Biochemist: Which surface does this nanobody cover? Its target is a DNA-binding protein, or possibly one domain of it, from a Methylocystaceae bacterium.

Target: MYESKNKYASQKEKLFTLSERLEHGMLKPQEVWSLAGKAKTTFYEDVKAGKVVLRKIGLRSSGVYGPDAKRYIESCLSFVGD

Starting nanobody: QVQLQESGGGLVQAGGSLRLSCAASGSTSSIILTGWYRQAPGKEREFVAAINFLGTTRYADSVKGRFTISRDNAKNTVYLQMNSLKPEDTAVYYCAVREYGEPPFGYWGQGTQVTVSS

Backbone model:
């Protein structure tokens, strides 16, 4: 019971944190394509096409600015093809 | 993990209305997208409507203006209000959810029959 409650709260906080980061923060590329329902390869095609912009956040890491990620996710219409 | 129960299907006259419900139970806090699909006999399953964790909704062109998807987070239930029903809407309606993860996961309900008579 105690352990289950902690796991539940942790998962809920993770999704809440993603929502907050979509407003003011940064998301990892994998988080963005997962939320958008895109395959990894399709996501990077969209990056090349300028539909979503990657920003360097470290030597070997990139991210998407939250408001840009939100716009991209909202533009992705298909639930199909999981 | 996540179990889905559709309800609200049935037989209705053309022009009538039905409201489908998709109640989710289990570990529902990771659901990022809930949608409705339908499949008529002899046809491929087709998208009807979806709502994501931000509240953004999408509809197939064939149902825009007639169907409305909505969510009640307190009940972990997504609704599909179907108005101005046509015989062409006759199908088995399936609820589906996607959870956040790598890779993304999806769960499907067993479906509920909607039959629209002339």
């Amino acid at each position: 019971m105690y352990e289950s409650k902690n796991k539940y709260a942790s998962q809920k906080e993770k999704l809440f944190t993603l929502s907050e980061r979509l407003e003011h923060g940064m998301l990892k590329p994998q988080e963005v394509w997962s939320l958008a329902g895109k395959a990894k390869t399709t996501f990077y095609e969209d990056v090349k096409a300028g539909k979503v912009v990657l920003r360097k956040i470290g030597l070997r890491s990139s991210g998407v600015y939250g408001p840009d990620a939100k716009r991209y996710i909202e533009s992705c219409l298909s639930f199909v093809g999981d | 993990q996540v179990q889905l129960q559709e309800s609200g299907g049935g037989l209705v006259q053309a022009g009538g209305s039905l409201r489908l419900s998709c109640a989710a139970s289990g570990s529902t806090s990771s659901i990022i997208l809930t949608g409705w699909y339908r499949q008529a006999p002899g046809k491929e399953r087709e998208f009807v409507a979806a709502i994501n964790f931000l509240g953004t909704t999408r509809y197939a062109d064939s149902v825009k203006g007639r169907f409305t998807i909505s969510r009640d987070n307190a009940k972990n239930t997504v609704y599909l209000q179907m108005n101005s029903l046509k015989p062409e809407d006759t199908a088995v309606y399936y609820c589906a959810v996607r959870e956040y993860g790598e890779p993304p996961f999806g769960y499907w309900g067993q479906g509920t029959q909607v039959t629209v008579s002339s």

Structural biologist: A largely helical patch containing the target's Leu15, Leu22, Leu35 and Leu77, bordered by polar residues such as Ser34, Lys70 and Glu74. The complexes are modeled, so every structure and binding outcome here is computed, not measured. Numbering is sequential along each chain, with no antibody scheme.

Biochemist: Substitutions are always in the nanobody, and their contact partners in the target. What about Ile32 to Val with Leu54 to Tyr?

Structural biologist: Ile32 in CDR1 touches Leu15 and Leu35; Leu54 in CDR2 touches Leu22 and Lys70. The predicted effect is positive, and this becomes the working design. Val32 retains only Leu15, while Tyr54 keeps both partners and hydrogen-bonds to Glu74. A ring tipped with a hydroxyl plausibly suits this partly polar edge, though either substitution could be responsible.

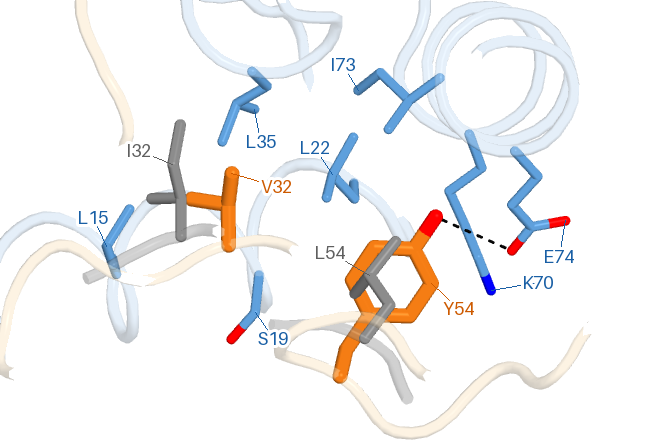
Leu54 to Tyr and Ile32 to Val near Leu15, Leu22 and Glu74, with old side chains gray, new ones orange and target residues blue. Only one of the repeated predictions is pictured each time, with dashes for its possible hydrogen bonds; some don't hold up in repeat predictions, and the text doesn't count them.

Biochemist: And Thr56 to Asn with Gly101 to Tyr?

Structural biologist: Thr56 in CDR2 hydrogen-bonds to Glu74, and Gly101 in CDR3 pairs backbone to backbone with Ser34. This design is far less likely to bind, by the model, and has no reliable pose. Asparagine may miss Glu74, or tyrosine may crowd the close backbone approach.

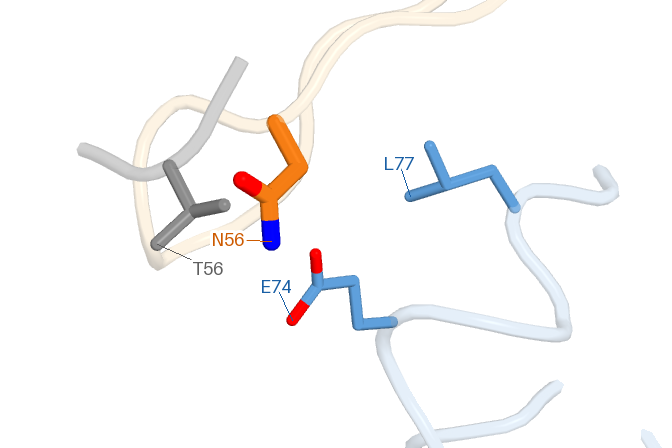
Thr56 to Asn beside Glu74 and Leu77.

Biochemist: What of Phe53 to His with Tyr100 to Asn?

Structural biologist: Phe53 in CDR2 rests on Leu15, Ser19 and Leu35; Tyr100 in CDR3 spans Lys14, Leu15, Leu18, Ser34 and Leu35. The pair is expected to reduce affinity sharply. No convincing complex emerges, probably because smaller, more polar side chains cover the leucines poorly.

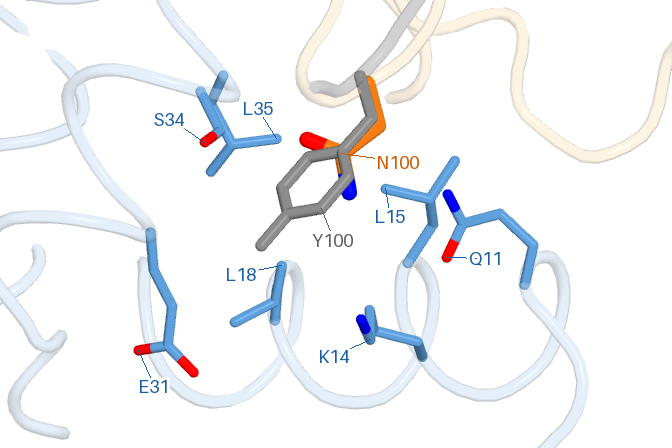
Tyr100 to Asn, overlaid on the earlier pose, near Leu15, Leu18 and Leu35.

Biochemist: Val32 to Leu alone?

Structural biologist: Val32 sits against Leu15. The predicted effect is strongly negative, with no dependable pose. Since the equally large isoleucine fits in the starting design, shape probably matters: valine and isoleucine branch next to the backbone, leucine farther out.

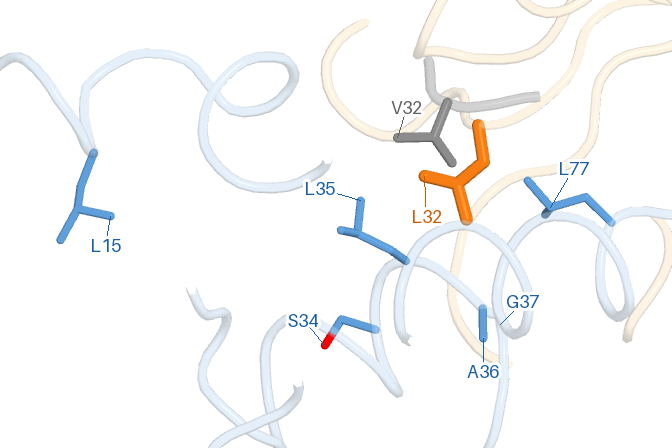
Val32 to Leu near Leu15 and Leu35.

Biochemist: How about Thr56 to Ser with Pro103 to Thr?

Structural biologist: Thr56 bonds to Glu74, while Pro103 in CDR3 has no lasting contact. These are expected to enhance affinity, and both enter the working design. Ser56 preserves the hydrogen bond, and Thr103 reaches Gly37, Lys38 and Ala39. Removing proline may let CDR3 settle against that target loop, though its contribution is not isolated.

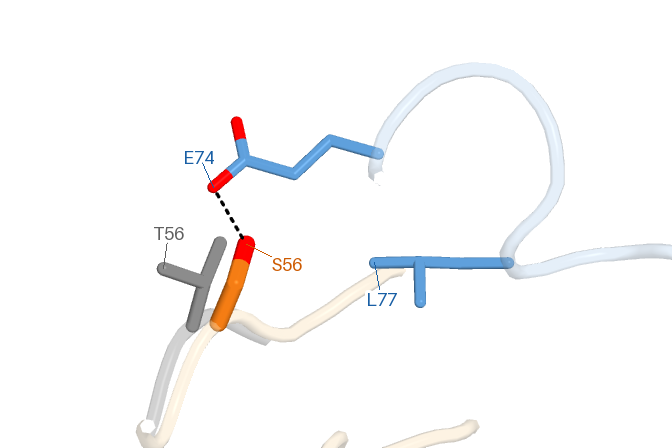
Thr56 to Ser beside Glu74 and Leu77.

Biochemist: Tyr100 to Gly with Gly101 to Thr?

Structural biologist: Tyr100 now covers Leu18, Ser34 and Leu35, and Gly101 bonds to Ser34. By the model, binding is much less likely, and placement is uncertain. Losing the ring presumably uncovers the leucines, while threonine may distort the turn.

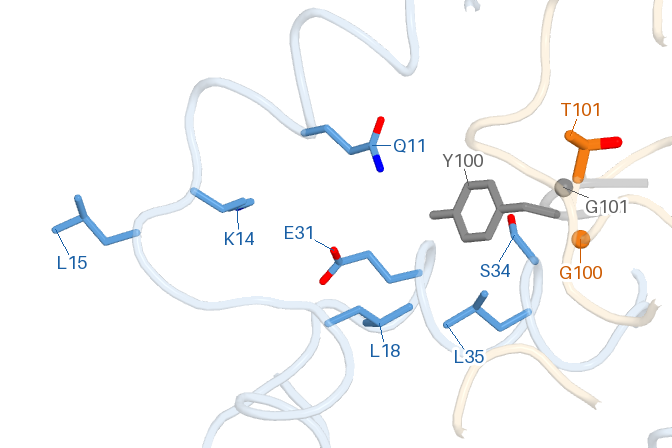
Tyr100 to Gly and Gly101 to Thr near Leu18, Ser34 and Leu35.

Biochemist: What does Pro104 to Arg do?

Structural biologist: Pro104 in CDR3 only grazes Gly81. The predicted effect is positive, so the working design takes arginine. It merely brushes Val80 and Gly81, and those contacts do not explain the gain.

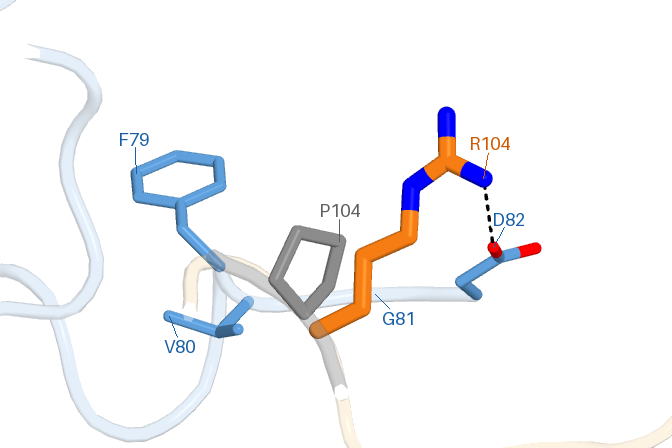
Pro104 to Arg near Val80, Gly81 and Asp82.

Biochemist: And Asn52 to Phe with Glu102 to Leu?

Structural biologist: Asn52 in CDR2 touches Leu77; Glu102 in CDR3 skims Gly37. Together they are expected to reduce affinity, so neither is kept. Phe52 lies on Ile73 and Glu74 instead, and Leu102 hardly reaches Ser34 and Gly37. Leucine may be left exposed to water, but the cause is unclear.

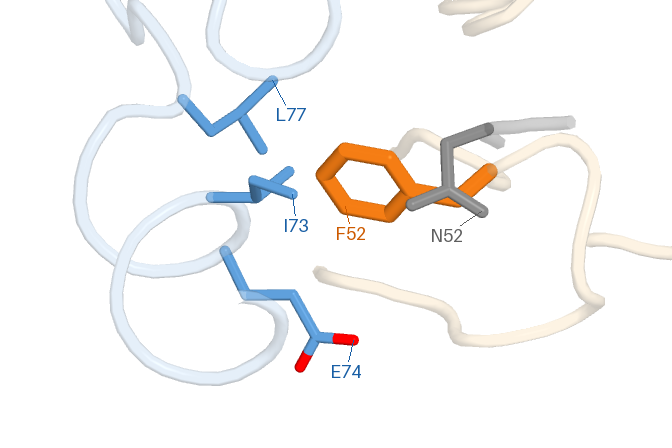
Asn52 to Phe beside Ile73, Glu74 and Leu77.

Biochemist: Arg98 to Tyr?

Structural biologist: Arg98 in CDR3 hydrogen-bonds to the Leu35 backbone and leans on Gly37. The design is far less likely to bind, by the model, and finds no clear pose. Arginine's flexible reach and hydrogen-bond donors probably suit the carbonyl at this helix end better than a rigid ring.

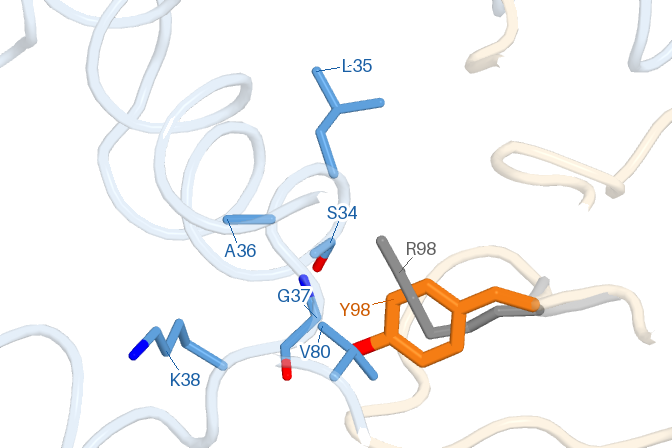
Arg98 to Tyr, overlaid on the earlier pose, near Leu35 and Gly37.

Biochemist: What about Tyr54 to His with Arg104 to Thr?

Structural biologist: Tyr54 contacts Leu22 and Lys70 and bonds to Glu74; Arg104 brushes Val80 and Gly81. A steep fall in affinity is expected, and the pose is unresolved. Histidine may be too short to bridge those partners, though losing Arg104 could also matter.

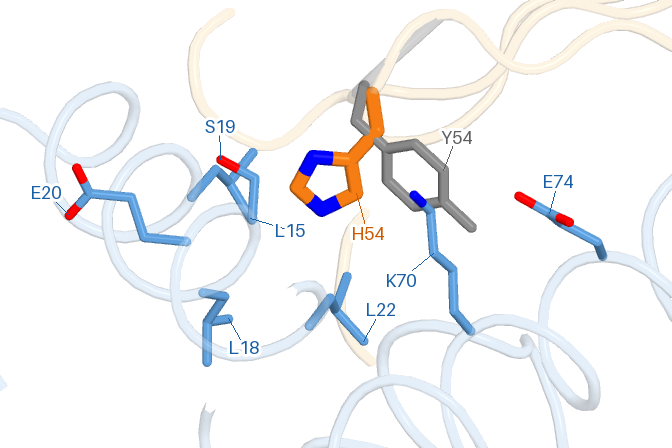
Tyr54 to His, overlaid on the earlier pose, near Leu22, Lys70 and Glu74.

Biochemist: Val32 to Tyr with Glu102 to Asp?

Structural biologist: Val32 meets Leu15, and Glu102 scarcely touches Gly37. The predicted effect is very negative, leaving no trustworthy complex. Crowding by tyrosine seems likelier than harm from shortening a peripheral acid.

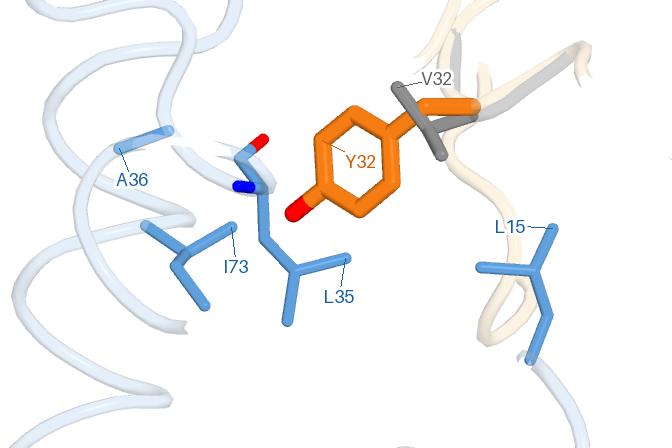
Val32 to Tyr, overlaid on the earlier pose, near Leu15 and Leu35.

Biochemist: And Val32 to Tyr with Phe53 to Met?

Structural biologist: Both original residues touch Leu15, with Phe53 also on Ser19 and Leu35. The model makes binding far less likely and cannot place the nanobody reliably. Tyr32 may again crowd the site, while methionine gives up a flat packing face.

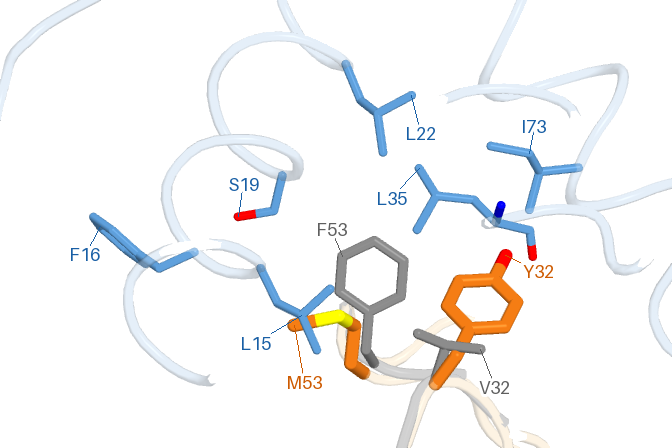
Phe53 to Met and Val32 to Tyr, overlaid on the earlier pose, near Leu15, Ser19 and Leu35.

Biochemist: Suppose Tyr100 and Gly101 both go to Arg?

Structural biologist: They hold Leu18, Leu35 and Ser34 between them. This is expected to reduce affinity greatly, and no firm pose results. Two long, charged side chains seem ill suited to a close, leucine-rich contact near Lys14.

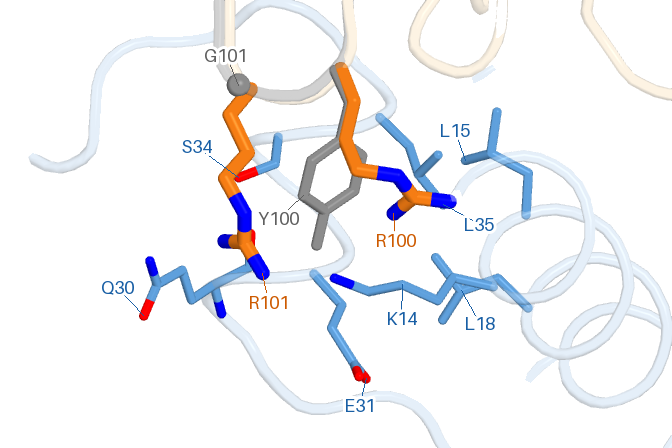
Tyr100 to Arg and Gly101 to Arg, overlaid on the earlier pose, near Lys14, Leu18 and Ser34.

Biochemist: What about Asn52 to Phe with Phe53 to Tyr?

Structural biologist: Asn52 touches Leu77, and Phe53 covers Leu15, Ser19 and Leu35. This one is more likely to bind, by the model, and becomes the working design. Phe52 spans Ile73, Glu74 and Leu77. Tyr53 keeps the ring's contacts and adds hydrogen bonds to the backbone of Leu15 and Ser19, which may supply the gain. Phe52 also appears in the unfavorable pairing with Leu102, so its own value is uncertain.

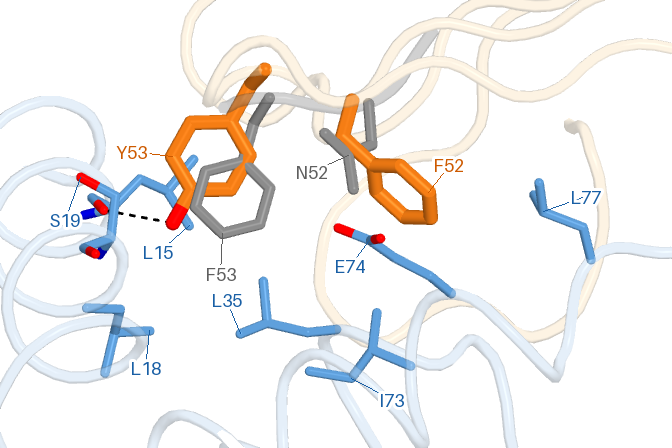
Phe53 to Tyr and Asn52 to Phe near Leu15, Ser19, Ile73 and Leu77.

Biochemist: Phe52 to Lys with Gly101 to Tyr?

Structural biologist: Phe52 lies across Ile73, Glu74 and Leu77; Gly101 bonds to Ser34. The predicted effect is heavily negative, without a credible pose. Lysine may suit the nonpolar neighbors poorly, or Tyr101 may obstruct the backbone pairing.

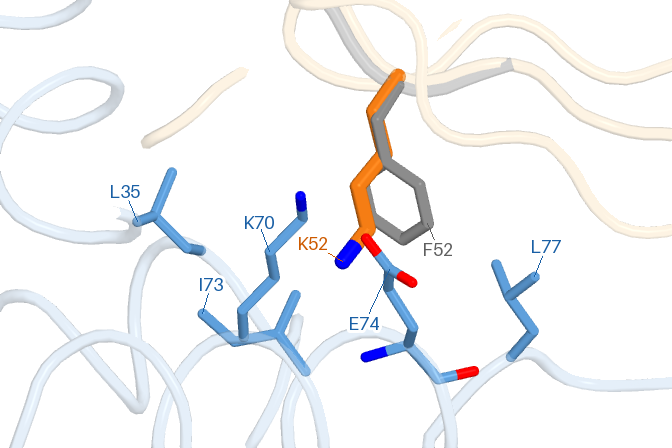
Phe52 to Lys, overlaid on the earlier pose, near Ile73, Glu74 and Leu77.

Biochemist: Ser29 to Gly with Tyr59 to Met?

Structural biologist: Ser29 in CDR1 grazes Gln11, Lys12 and Leu15, while Tyr59 in CDR2 has no persistent contact. Expected affinity is essentially unchanged, and the working design stands. The replacements are just as detached, suggesting these positions contribute little.

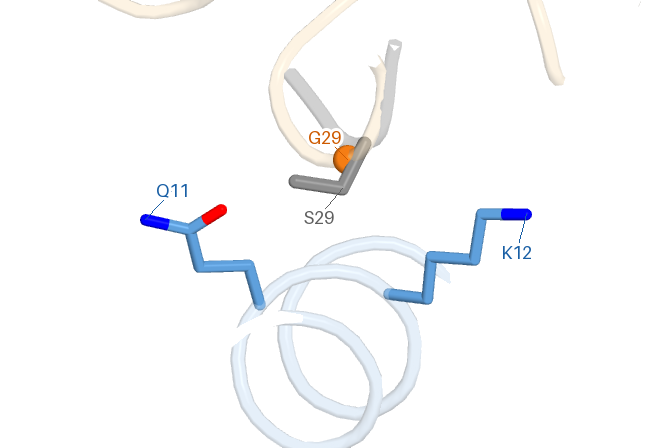
Ser29 to Gly near Gln11 and Lys12.

Biochemist: How about Tyr53 to Met with Tyr100 to His?

Structural biologist: Both tyrosines cover Leu15 and Leu35; Tyr53 also bonds to the target backbone, and Tyr100 reaches Leu18 and Ser34. Binding becomes much less likely, by the model. Met53 touches only Leu18, His100 just skims Ser34 and Leu35, and the nanobody's Ser30 and Val32 lose Gln11 and Leu15. The two rings appear to seat the surrounding interface.

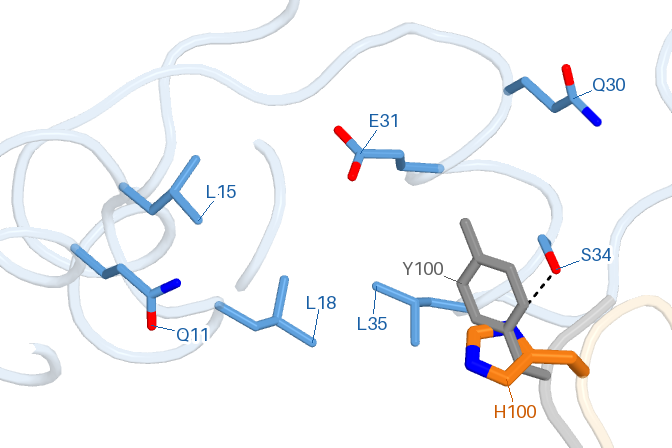
Tyr100 to His near Leu15, Leu18, Ser34 and Leu35.

Biochemist: Tyr54 to Arg by itself?

Structural biologist: Tyr54 contacts Ser19, Leu22 and Lys70 and bonds to Glu74. Arginine is expected to reduce affinity severely, with no settled pose. Although it could pair with Glu74, it brings positive charge near Lys70 and probably covers Leu22 less well than tyrosine or the original leucine.

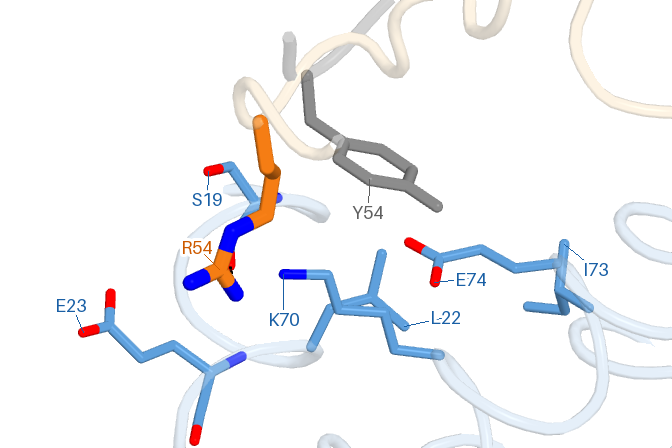
Tyr54 to Arg near Leu22, Lys70 and Glu74.

Biochemist: And Ser30 to Arg with Phe52 to Ile?

Structural biologist: Ser30 in CDR1 hydrogen-bonds to Gln11, and Phe52 covers Ile73, Glu74 and Leu77. The predicted effect is about neutral, so neither is adopted. Arg30 rests on Gln11 without the bond, and Ile52 retains only Leu77. The nanobody's Arg58 gains a hydrogen bond to Ser78, perhaps compensating.

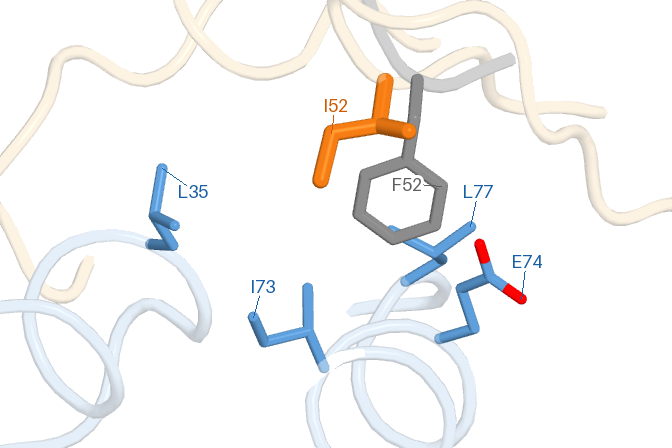
Phe52 to Ile beside Ile73, Glu74 and Leu77.

Biochemist: Which design comes out best overall?

Structural biologist: The one carrying Val32, Phe52, Tyr53, Tyr54, Ser56, Thr103 and Arg104. By the model, it is far more likely to bind than the starting nanobody, and its interface is confidently predicted.

Final nanobody: QVQLQESGGGLVQAGGSLRLSCAASGSTSSIVLTGWYRQAPGKEREFVAAIFYYGSTRYADSVKGRFTISRDNAKNTVYLQMNSLKPEDTAVYYCAVREYGETRFGYWGQGTQVTVSS

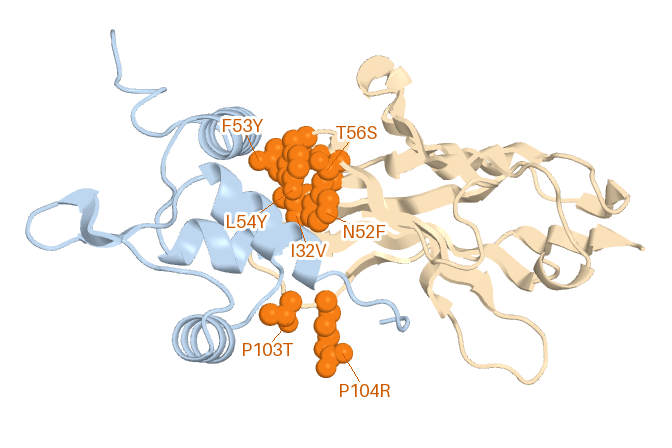
The whole final complex, with the target pale blue, the nanobody pale orange and side chains that differ from the start as orange spheres.

Biochemist: So what does this target want from a binder?

Structural biologist: The predictions favor aromatic cover for its leucines, combined with hydrogen bonds. The nanobody's Tyr53 and Tyr100 lie over the target's Leu15 and Leu35, with compact, beta-branched Val32 alongside, and Tyr54 bridges Leu22 and Glu74. They also favor a small hydroxyl side chain at 56 for Glu74, Arg98 for the Leu35 backbone, and glycine at 101 against Ser34, although that glycine is only ever replaced alongside another substitution. Thr103 and Arg104 are preferred to the original prolines, for less certain reasons, while nanobody positions 29, 30, 52 and 59 allow some variation. The predictions argue against leucine or tyrosine at 32, arginine at 54, tyrosine at 98, and trading the central aromatic rings for smaller or charged side chains.